# Nanobody mutations against a DUF6596 domain-containing protein

The target was a DUF6596 domain-containing protein from Micrococcales.

Target sequence: MLVAELLGDEPEAWGLAALLTFAQSRAPARASEPWPPIQEQDTALWDSRLIRQAEAFLHRAHRLGAPLGRFQLEAAIQSVHGDRKRTGRLDTGRLLQLYDGLIAVAPTQGAVAARAAVLAADK

Starting nanobody, numbered sequentially along the chain: QVQLVESGGGLVQPGGSLRLSCAASGSVSSIYGMGWYRQAPGEQRESVASMTRDGTIKYADSVKGRFTISRDNAKNTVALQMNSLKPEDTAVYYCHAPTWEDDQPTLYWGQGTQVTVSS

Predicted complex (target, then binder):
Amino acid sequence: MLVAELLGDEPEAWGLAALLTFAQSRAPARASEPWPPIQEQDTALWDSRLIRQAEAFLHRAHRLGAPLGRFQLEAAIQSVHGDRKRTGRLDTGRLLQLYDGLIAVAPTQGAVAARAAVLAADK
Amino acid sequence: QVQLVESGGGLVQPGGSLRLSCAASGSVSSIYGMGWYRQAPGEQRESVASMTRDGTIKYADSVKGRFTISRDNAKNTVALQMNSLKPEDTAVYYCHAPTWEDDQPTLYWGQGTQVTVSS
Repeated sequence: MLVAELLGDEPEAWGLAALLTFAQSRAPARASEPWPPIQEQDTALWDSRLIRQAEAFLHRAHRLGAPLGRFQLEAAIQSVHGDRKRTGRLDTGRLLQLYDGLIAVAPTQGAVAARAAVLAADK
Repeated sequence: QVQLVESGGGLVQPGGSLRLSCAASGSVSSIYGMGWYRQAPGEQRESVASMTRDGTIKYADSVKGRFTISRDNAKNTVALQMNSLKPEDTAVYYCHAPTWEDDQPTLYWGQGTQVTVSS
């Protein structure tokens, strides 16, 4: 029984489940000794079934509410990265919109730096 | 693609009222909720009010009892009635809408409308 299915209508609980499932989907890519940034990871090592499961959890969180909480926004950012396995491209416009939301809800130094890195790479 | 257009901002005296409106257009069936954030100069954007597709409403503590969010589903419009306005409510107000498009999460922002509360 999936823990997320027991959480019912708590959107941040579904968001956390998605975020953890995204992390699990990349576990094989983290087994290599230098741990590359997600943007540089070999997507062939990512588990497509877990990515789809994570996106299903995130979709349930999205359907339950706005505003998006911290875990939903973090998971949404991971979903954009995960789509690179399917498309080979990173949608930087979507990332910037999601980072604006994340910084509004949870303004961390890491989130601000990550957004700045996306802007720099987009040039 | 979704476009969000805010209107209704302006200059008002303390204690006054304003009504903001946000109209969504484009692929509006992908919208799961709509709401308002605000950003004062030198500050980070903060949530003000939101409504889910199912009608669940949330407000920031600083605006509870003074602001009311409402929705016109026929026009894909959300409004924010702002009563008893204070100088600290001065900010650019942004409409936002989380969506699910092409099996991917997306978040849209409007361009913002200025609200100034000044004596």

All structures and binding effects described here were computed predictions, not measurements.

## Trial 1: Trp100Ser

Serine replaced the binder's CDR3 Trp100, which lay against target Glu55, Leu58, His59 and His62. The modelled interface deteriorated. Ser100 only grazed target His59, and was probably too small to cover the helix face spanned by the indole ring.

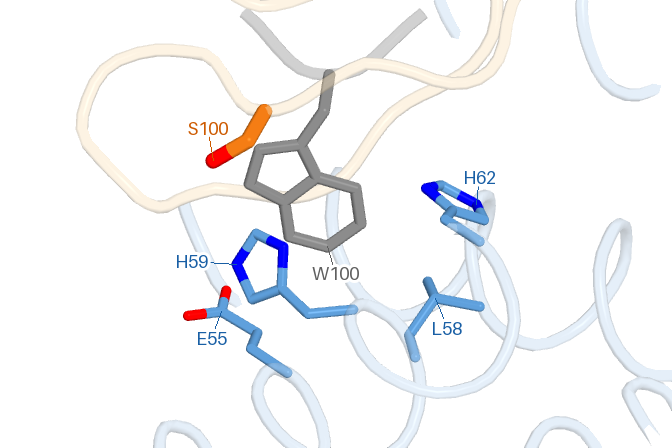
Trp100Ser near target Glu55, Leu58, His59 and His62, with the old side chain gray, the new one orange and target residues blue. Dashes in these pictures mark polar contacts in a single prediction; the text goes by what most predictions agree on, which may be fewer bonds.

## Trial 2: Ser50Leu, Trp100Ser, Pro105Trp

The binder's CDR2 Ser50 hydrogen-bonded to the backbone of target Ala66, Trp100 covered the same helix face, and CDR3 Pro105 touched target Leu58, Ala76 and Ser79. Replacing all three was predicted to weaken binding greatly. No reliable binding geometry emerged, so contacts could not explain why this fared worse than Trp100Ser alone.

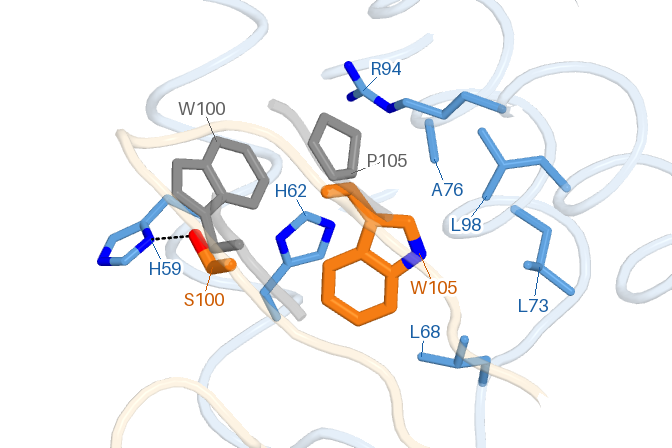
Pro105Trp and Trp100Ser with target His59, His62, Leu68 and Ala76.

## Trial 3: Tyr32Arg, Gln104Ser

In the binder, CDR1 Tyr32 hydrogen-bonded to target His59 and touched His62 and Arg63. CDR3 Gln104 hydrogen-bonded to target Glu55 and Ser79 and met Asp83 and Arg94. With both mutated, the modelled interface deteriorated. Arg32 kept only target His62, and Ser104 scarcely reached its neighbours. Lost hydrogen bonds at either position could have been responsible.

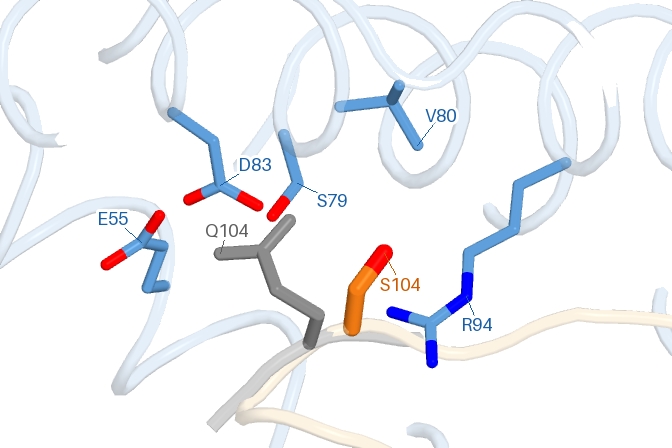
Gln104Ser with target Glu55, Ser79, Asp83 and Arg94.

## Trial 4: Asp103Arg

The binder's CDR3 Asp103 made only marginal contact with target Glu55. Arginine here was predicted to strengthen binding, and the mutant became the baseline. Arg103 formed a salt bridge with target Glu55 and rested against target Arg86 despite their like charges. Binder Asp102 also gained a salt bridge to that Arg86. Pairing the glutamate with a cation instead of another acid probably helped.

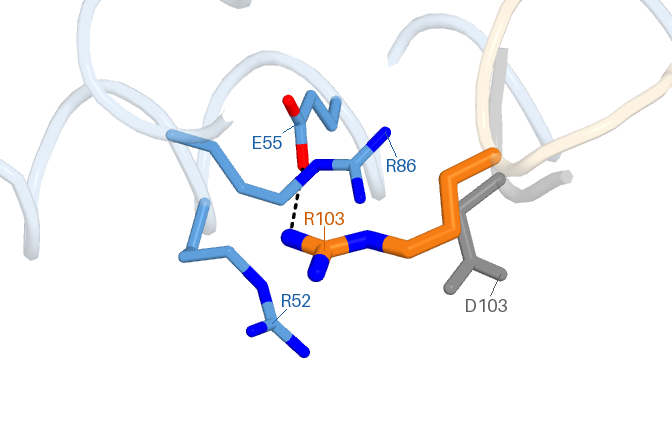
Asp103Arg with target Arg52, Glu55 and Arg86.

## Trial 5: Gln104Glu

Glutamate replaced binder Gln104, which hydrogen-bonded to target Glu55, Ser79 and the Val80 backbone. The modelled interface deteriorated sharply. Glu104 kept the bond to target Ser79 but placed a negative charge near target Glu55 and Asp83. The shape had hardly changed, so repulsion and loss of the amide's hydrogen-bond donor were the likely causes.

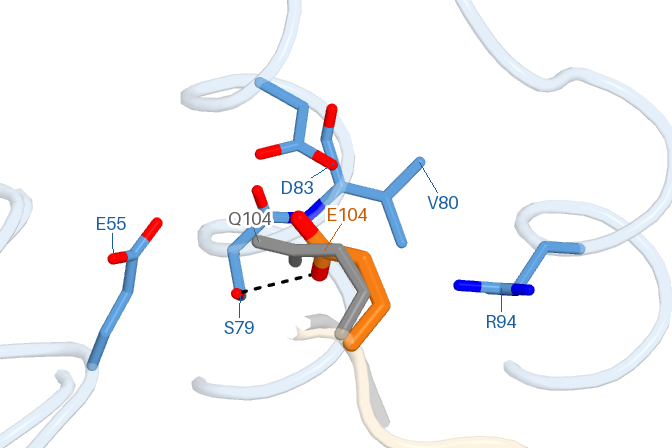
Gln104Glu with target Glu55, Ser79, Val80 and Asp83.

## Trial 6: Thr99Asn, Arg103Ala, Thr106Asp

In the binder's CDR3, the Thr99 backbone hydrogen-bonded to target His62, Arg103 paired with target Glu55, and Thr106 hydrogen-bonded to target Arg94. The three mutations together were predicted to weaken binding severely. The nanobody could not be placed with confidence. Alanine could not have kept the salt bridge, but no single cause was established.

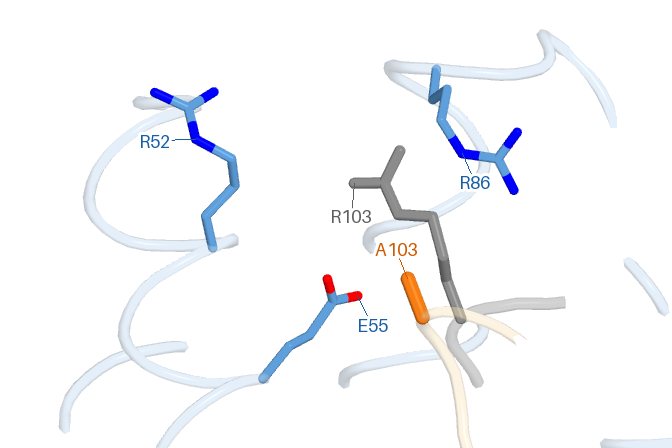
Arg103Ala with target Arg52, Glu55 and Arg86.

## Trial 7: Tyr32Asn, Pro98Arg, Thr106Asp

Binder Tyr32 lay along target His59, His62 and Arg63, CDR3 Pro98 touched target His62, Gly65 and Leu68, and Thr106 hydrogen-bonded to target Arg94. The modelled interface improved, and all three mutations entered the baseline.

Asn32 hydrogen-bonded to target His62. Arg98 bonded to that side chain too, and to the target backbone at His62 and Gly65, while Asp106 formed a salt bridge with target Arg94. Arginine plausibly suited the carbonyls exposed where the helix ended, though the gain could not be assigned to one mutation.

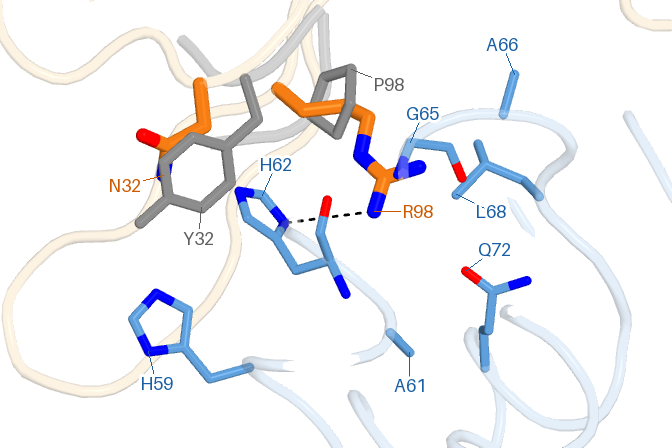
Pro98Arg and Tyr32Asn with target His59, His62, Gly65 and Leu68.

## Trial 8: Thr52Ser, Arg98Gly

The binder's CDR2 Thr52 brushed target Arg63, Leu64 and Gly65, while Arg98 hydrogen-bonded to target His62 and Gly65. Shortening both made the modelled interface deteriorate markedly. Ser52 settled against target Gly65, but Gly98 held no lasting contact. Lost hydrogen bonds, combined with a more flexible CDR3, may have contributed.

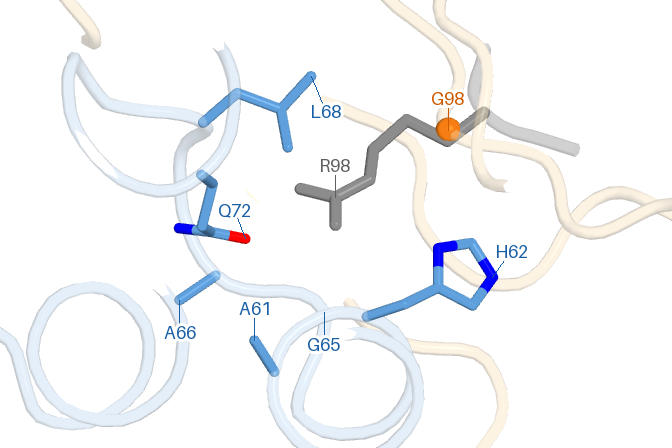
Arg98Gly with target His62, Gly65, Ala66 and Leu68.

## Trial 9: Thr99Ile

Binder Thr99, only lightly in contact with target His62, became isoleucine. Predicted binding was essentially unchanged, and the baseline stayed. Ile99 was just as peripheral, which suggested that its side chain contributed little.

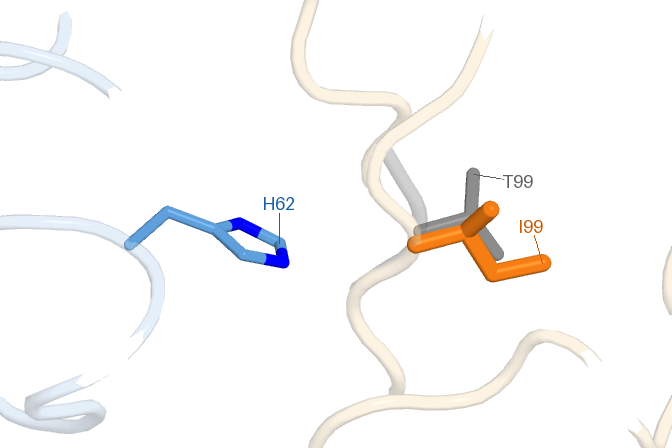
Thr99Ile beside target His62.

## Trial 10: Asp102Ser, Leu107Trp, Tyr108Lys

In CDR3, binder Asp102 formed a salt bridge with target Arg86, Leu107 nestled against target Leu68 and Leu98, and Tyr108 skimmed target Gln97. This set was predicted to weaken binding substantially. Ser102 lost the salt bridge and Lys108 found no stable partner. Trp107 reached target Leu73 as well as both earlier leucines, but its bulk may have shifted the binder, whose Asn32 and Lys58 lost hydrogen bonds.

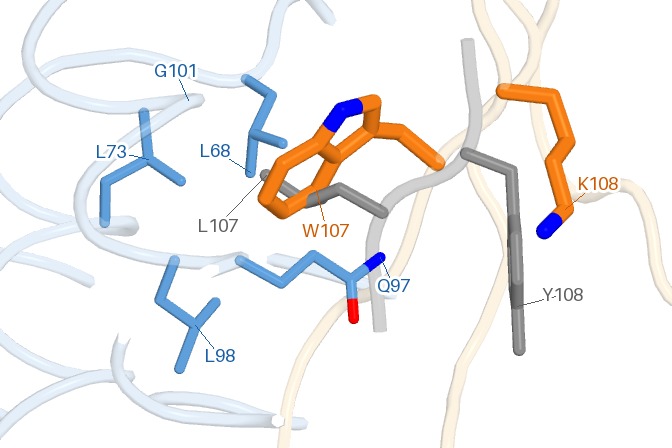
Leu107Trp and Tyr108Lys with target Leu68, Leu73, Gln97 and Leu98.

## Trial 11: Trp100Tyr, Gln104Phe

Binder Trp100 covered target Leu58, His59 and His62, and Gln104 hydrogen-bonded to target Ser79. A large deterioration of the modelled interface followed their replacement. Tyr100 gained a hydrogen bond to target His59 but no longer reached Leu58. Phe104 lay among target Ser79, Val80, Asp83 and Arg94, a mostly polar site probably ill suited to a nonpolar ring.

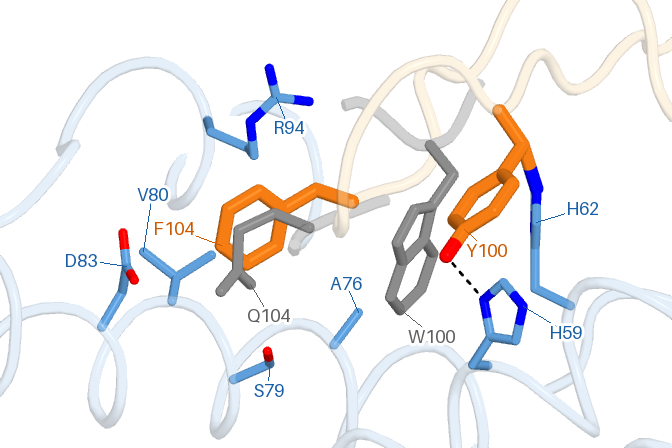
Gln104Phe and Trp100Tyr with target His59, His62, Ser79 and Asp83.

## Trial 12: Trp100Tyr, Asp102Glu

Tyrosine replaced binder Trp100 over target Leu58, His59 and His62, and glutamate replaced Asp102, the partner of target Arg86. The pair was predicted to weaken binding greatly. Tyr100 retained only target His59, and Glu102 made no persistent contact. Conserving aromaticity and charge apparently did not conserve the fit.

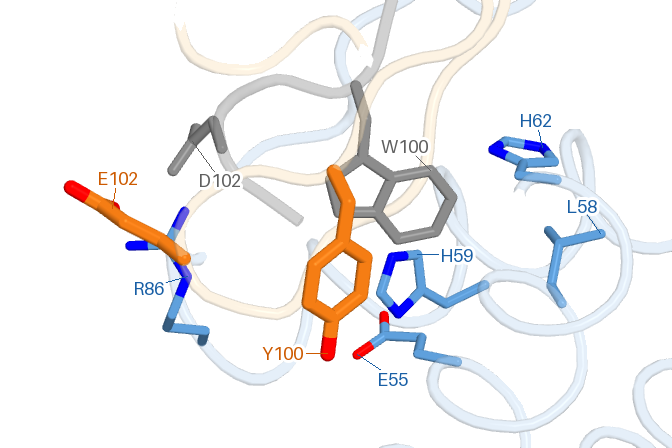
Trp100Tyr and Asp102Glu with target Leu58, His59, His62 and Arg86.

## Trial 13: Arg98Ser, Thr99Leu, Asp106His

Binder Arg98 hydrogen-bonded to target His62 and Gly65, Thr99 grazed that histidine, and Asp106 paired with target Arg94. After these mutations the modelled interface held about level, and the baseline was kept.

Ser98 and Leu99 hardly met target His62, and His106 touched target Arg94 without a salt bridge. New hydrogen bonds from binder Asn32 to the target's His62 and Arg63 backbone may have compensated. Arg98 was evidently dispensable in this combination, so its lost bonds alone probably did not explain trial 8.

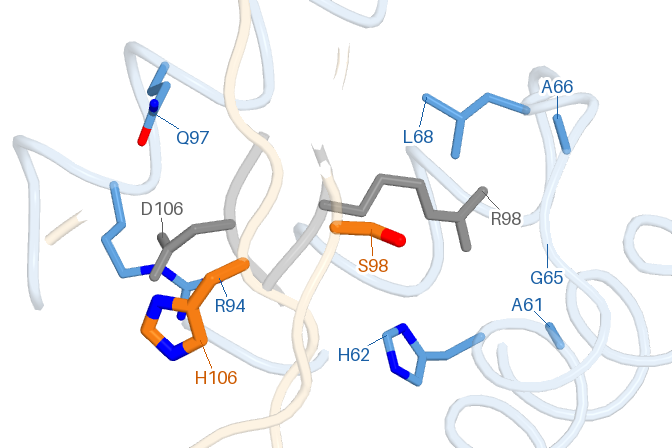
Arg98Ser and Asp106His with target His62, Gly65 and Arg94.

## Trial 14: Glu101Arg, Arg103Gly, Asp106Thr

The binder's CDR3 Glu101 sat at the edge of target Arg94, while Arg103 and Asp106 formed salt bridges with target Glu55 and Arg94, respectively. Predicted binding showed little change, leaving the baseline in place.

Both bridges disappeared, but the backbones of Arg101 and Gly103 hydrogen-bonded to target Arg94 and Ser79, respectively, and Thr106 also bonded to Arg94. These may have offset the losses. Part of the gain in trial 4 might also have come simply from removing an acid near target Glu55.

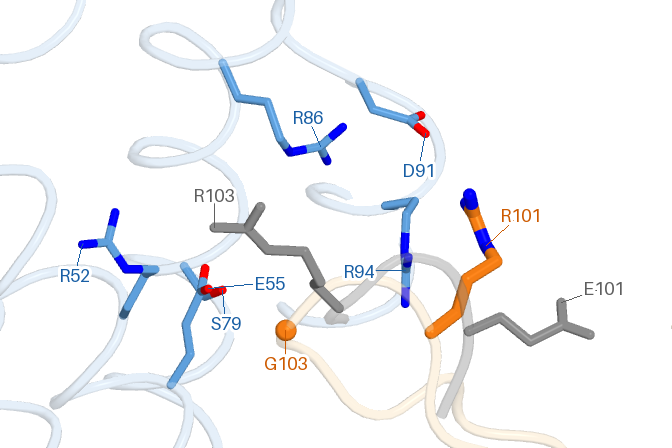
Arg103Gly and Glu101Arg with target Glu55, Ser79, Arg86 and Arg94.

## Trial 15: Ser50Met, Arg98Met, Trp100Tyr

Binder Ser50 by now only brushed target Ala66, Arg98 bonded to target His62 and Gly65, and Trp100 spanned target Leu58, His59 and His62. The modelled interface deteriorated heavily with the three replacements. Met50 rested on target Ala66, Met98 kept its neighbours without the hydrogen bonds, and Tyr100 met only target His59. Every Tyr100 variant had lost target Leu58, a plausible shared cause, although this mutation was never tested alone.

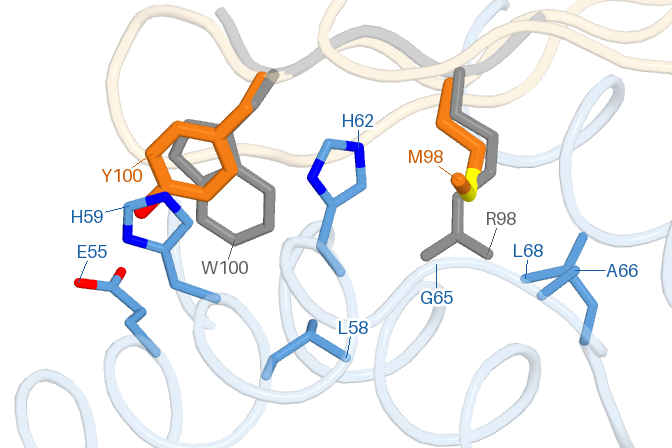
Arg98Met and Trp100Tyr with target Leu58, His59, His62 and Gly65.

## Trial 16: Gly33Thr, Pro105Leu

The binder's CDR1 Gly33 had no consistent target contact, and Pro105 touched target Leu58. The two mutations were predicted to strengthen binding and were carried forward. Thr33 met target Gly65, while Leu105 reached target His62 and Ala76 in place of Leu58. These moderately larger side chains probably filled spare room, though their contributions were not separated.

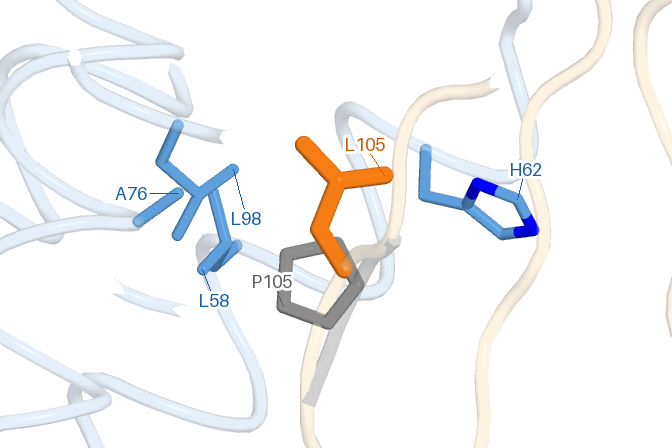
Pro105Leu with target Leu58, His62, Ala76 and Leu98.

## Final design

The trial 16 design was the best overall, carrying Tyr32Asn, Gly33Thr, Pro98Arg, Asp103Arg, Pro105Leu and Thr106Asp. Its interface was modelled with confidence and was much improved over the start.

Final sequence: QVQLVESGGGLVQPGGSLRLSCAASGSVSSINTMGWYRQAPGEQRESVASMTRDGTIKYADSVKGRFTISRDNAKNTVALQMNSLKPEDTAVYYCHARTWEDRQLDLYWGQGTQVTVSS

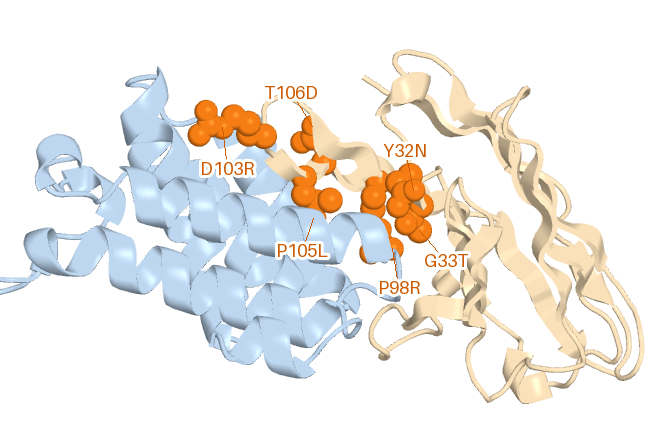
The final complex, with the target pale blue, the binder pale orange and side chains that differ from the start as orange spheres.

## What the predictions favored

The predictions favored a CDR3 with tryptophan at 100 across target Leu58, His59 and His62, and a neutral amide at 104 beside target Ser79. Leucines at binder 105 and 107 suited the surfaces around target Ala76 and around Leu68, Leu73 and Leu98. Binder framework residues Tyr37, Gln44 and Arg45 added contacts with target Ala104 and Val105.

Around this core, the favored design had hydrogen-bonding side chains at binder 32 and 98 facing the target backbone from His62 to Ala66, and threonine at 33 against target Gly65. Binder Arg103 and Asp106 complemented target Glu55 and Arg94. Positions 98, 103 and 106 tolerated certain combined replacements, and position 99 accepted isoleucine.

The clearest things to avoid were serine at binder 100 and a negative charge at 104, and the models also preferred arginine to aspartate at 103. Tyr100, Ser104, Phe104, Gly98, tryptophan at 105 or 107, and replacements of Ser50 or Asp102 appeared only in disfavored combinations, so the evidence against each was less direct.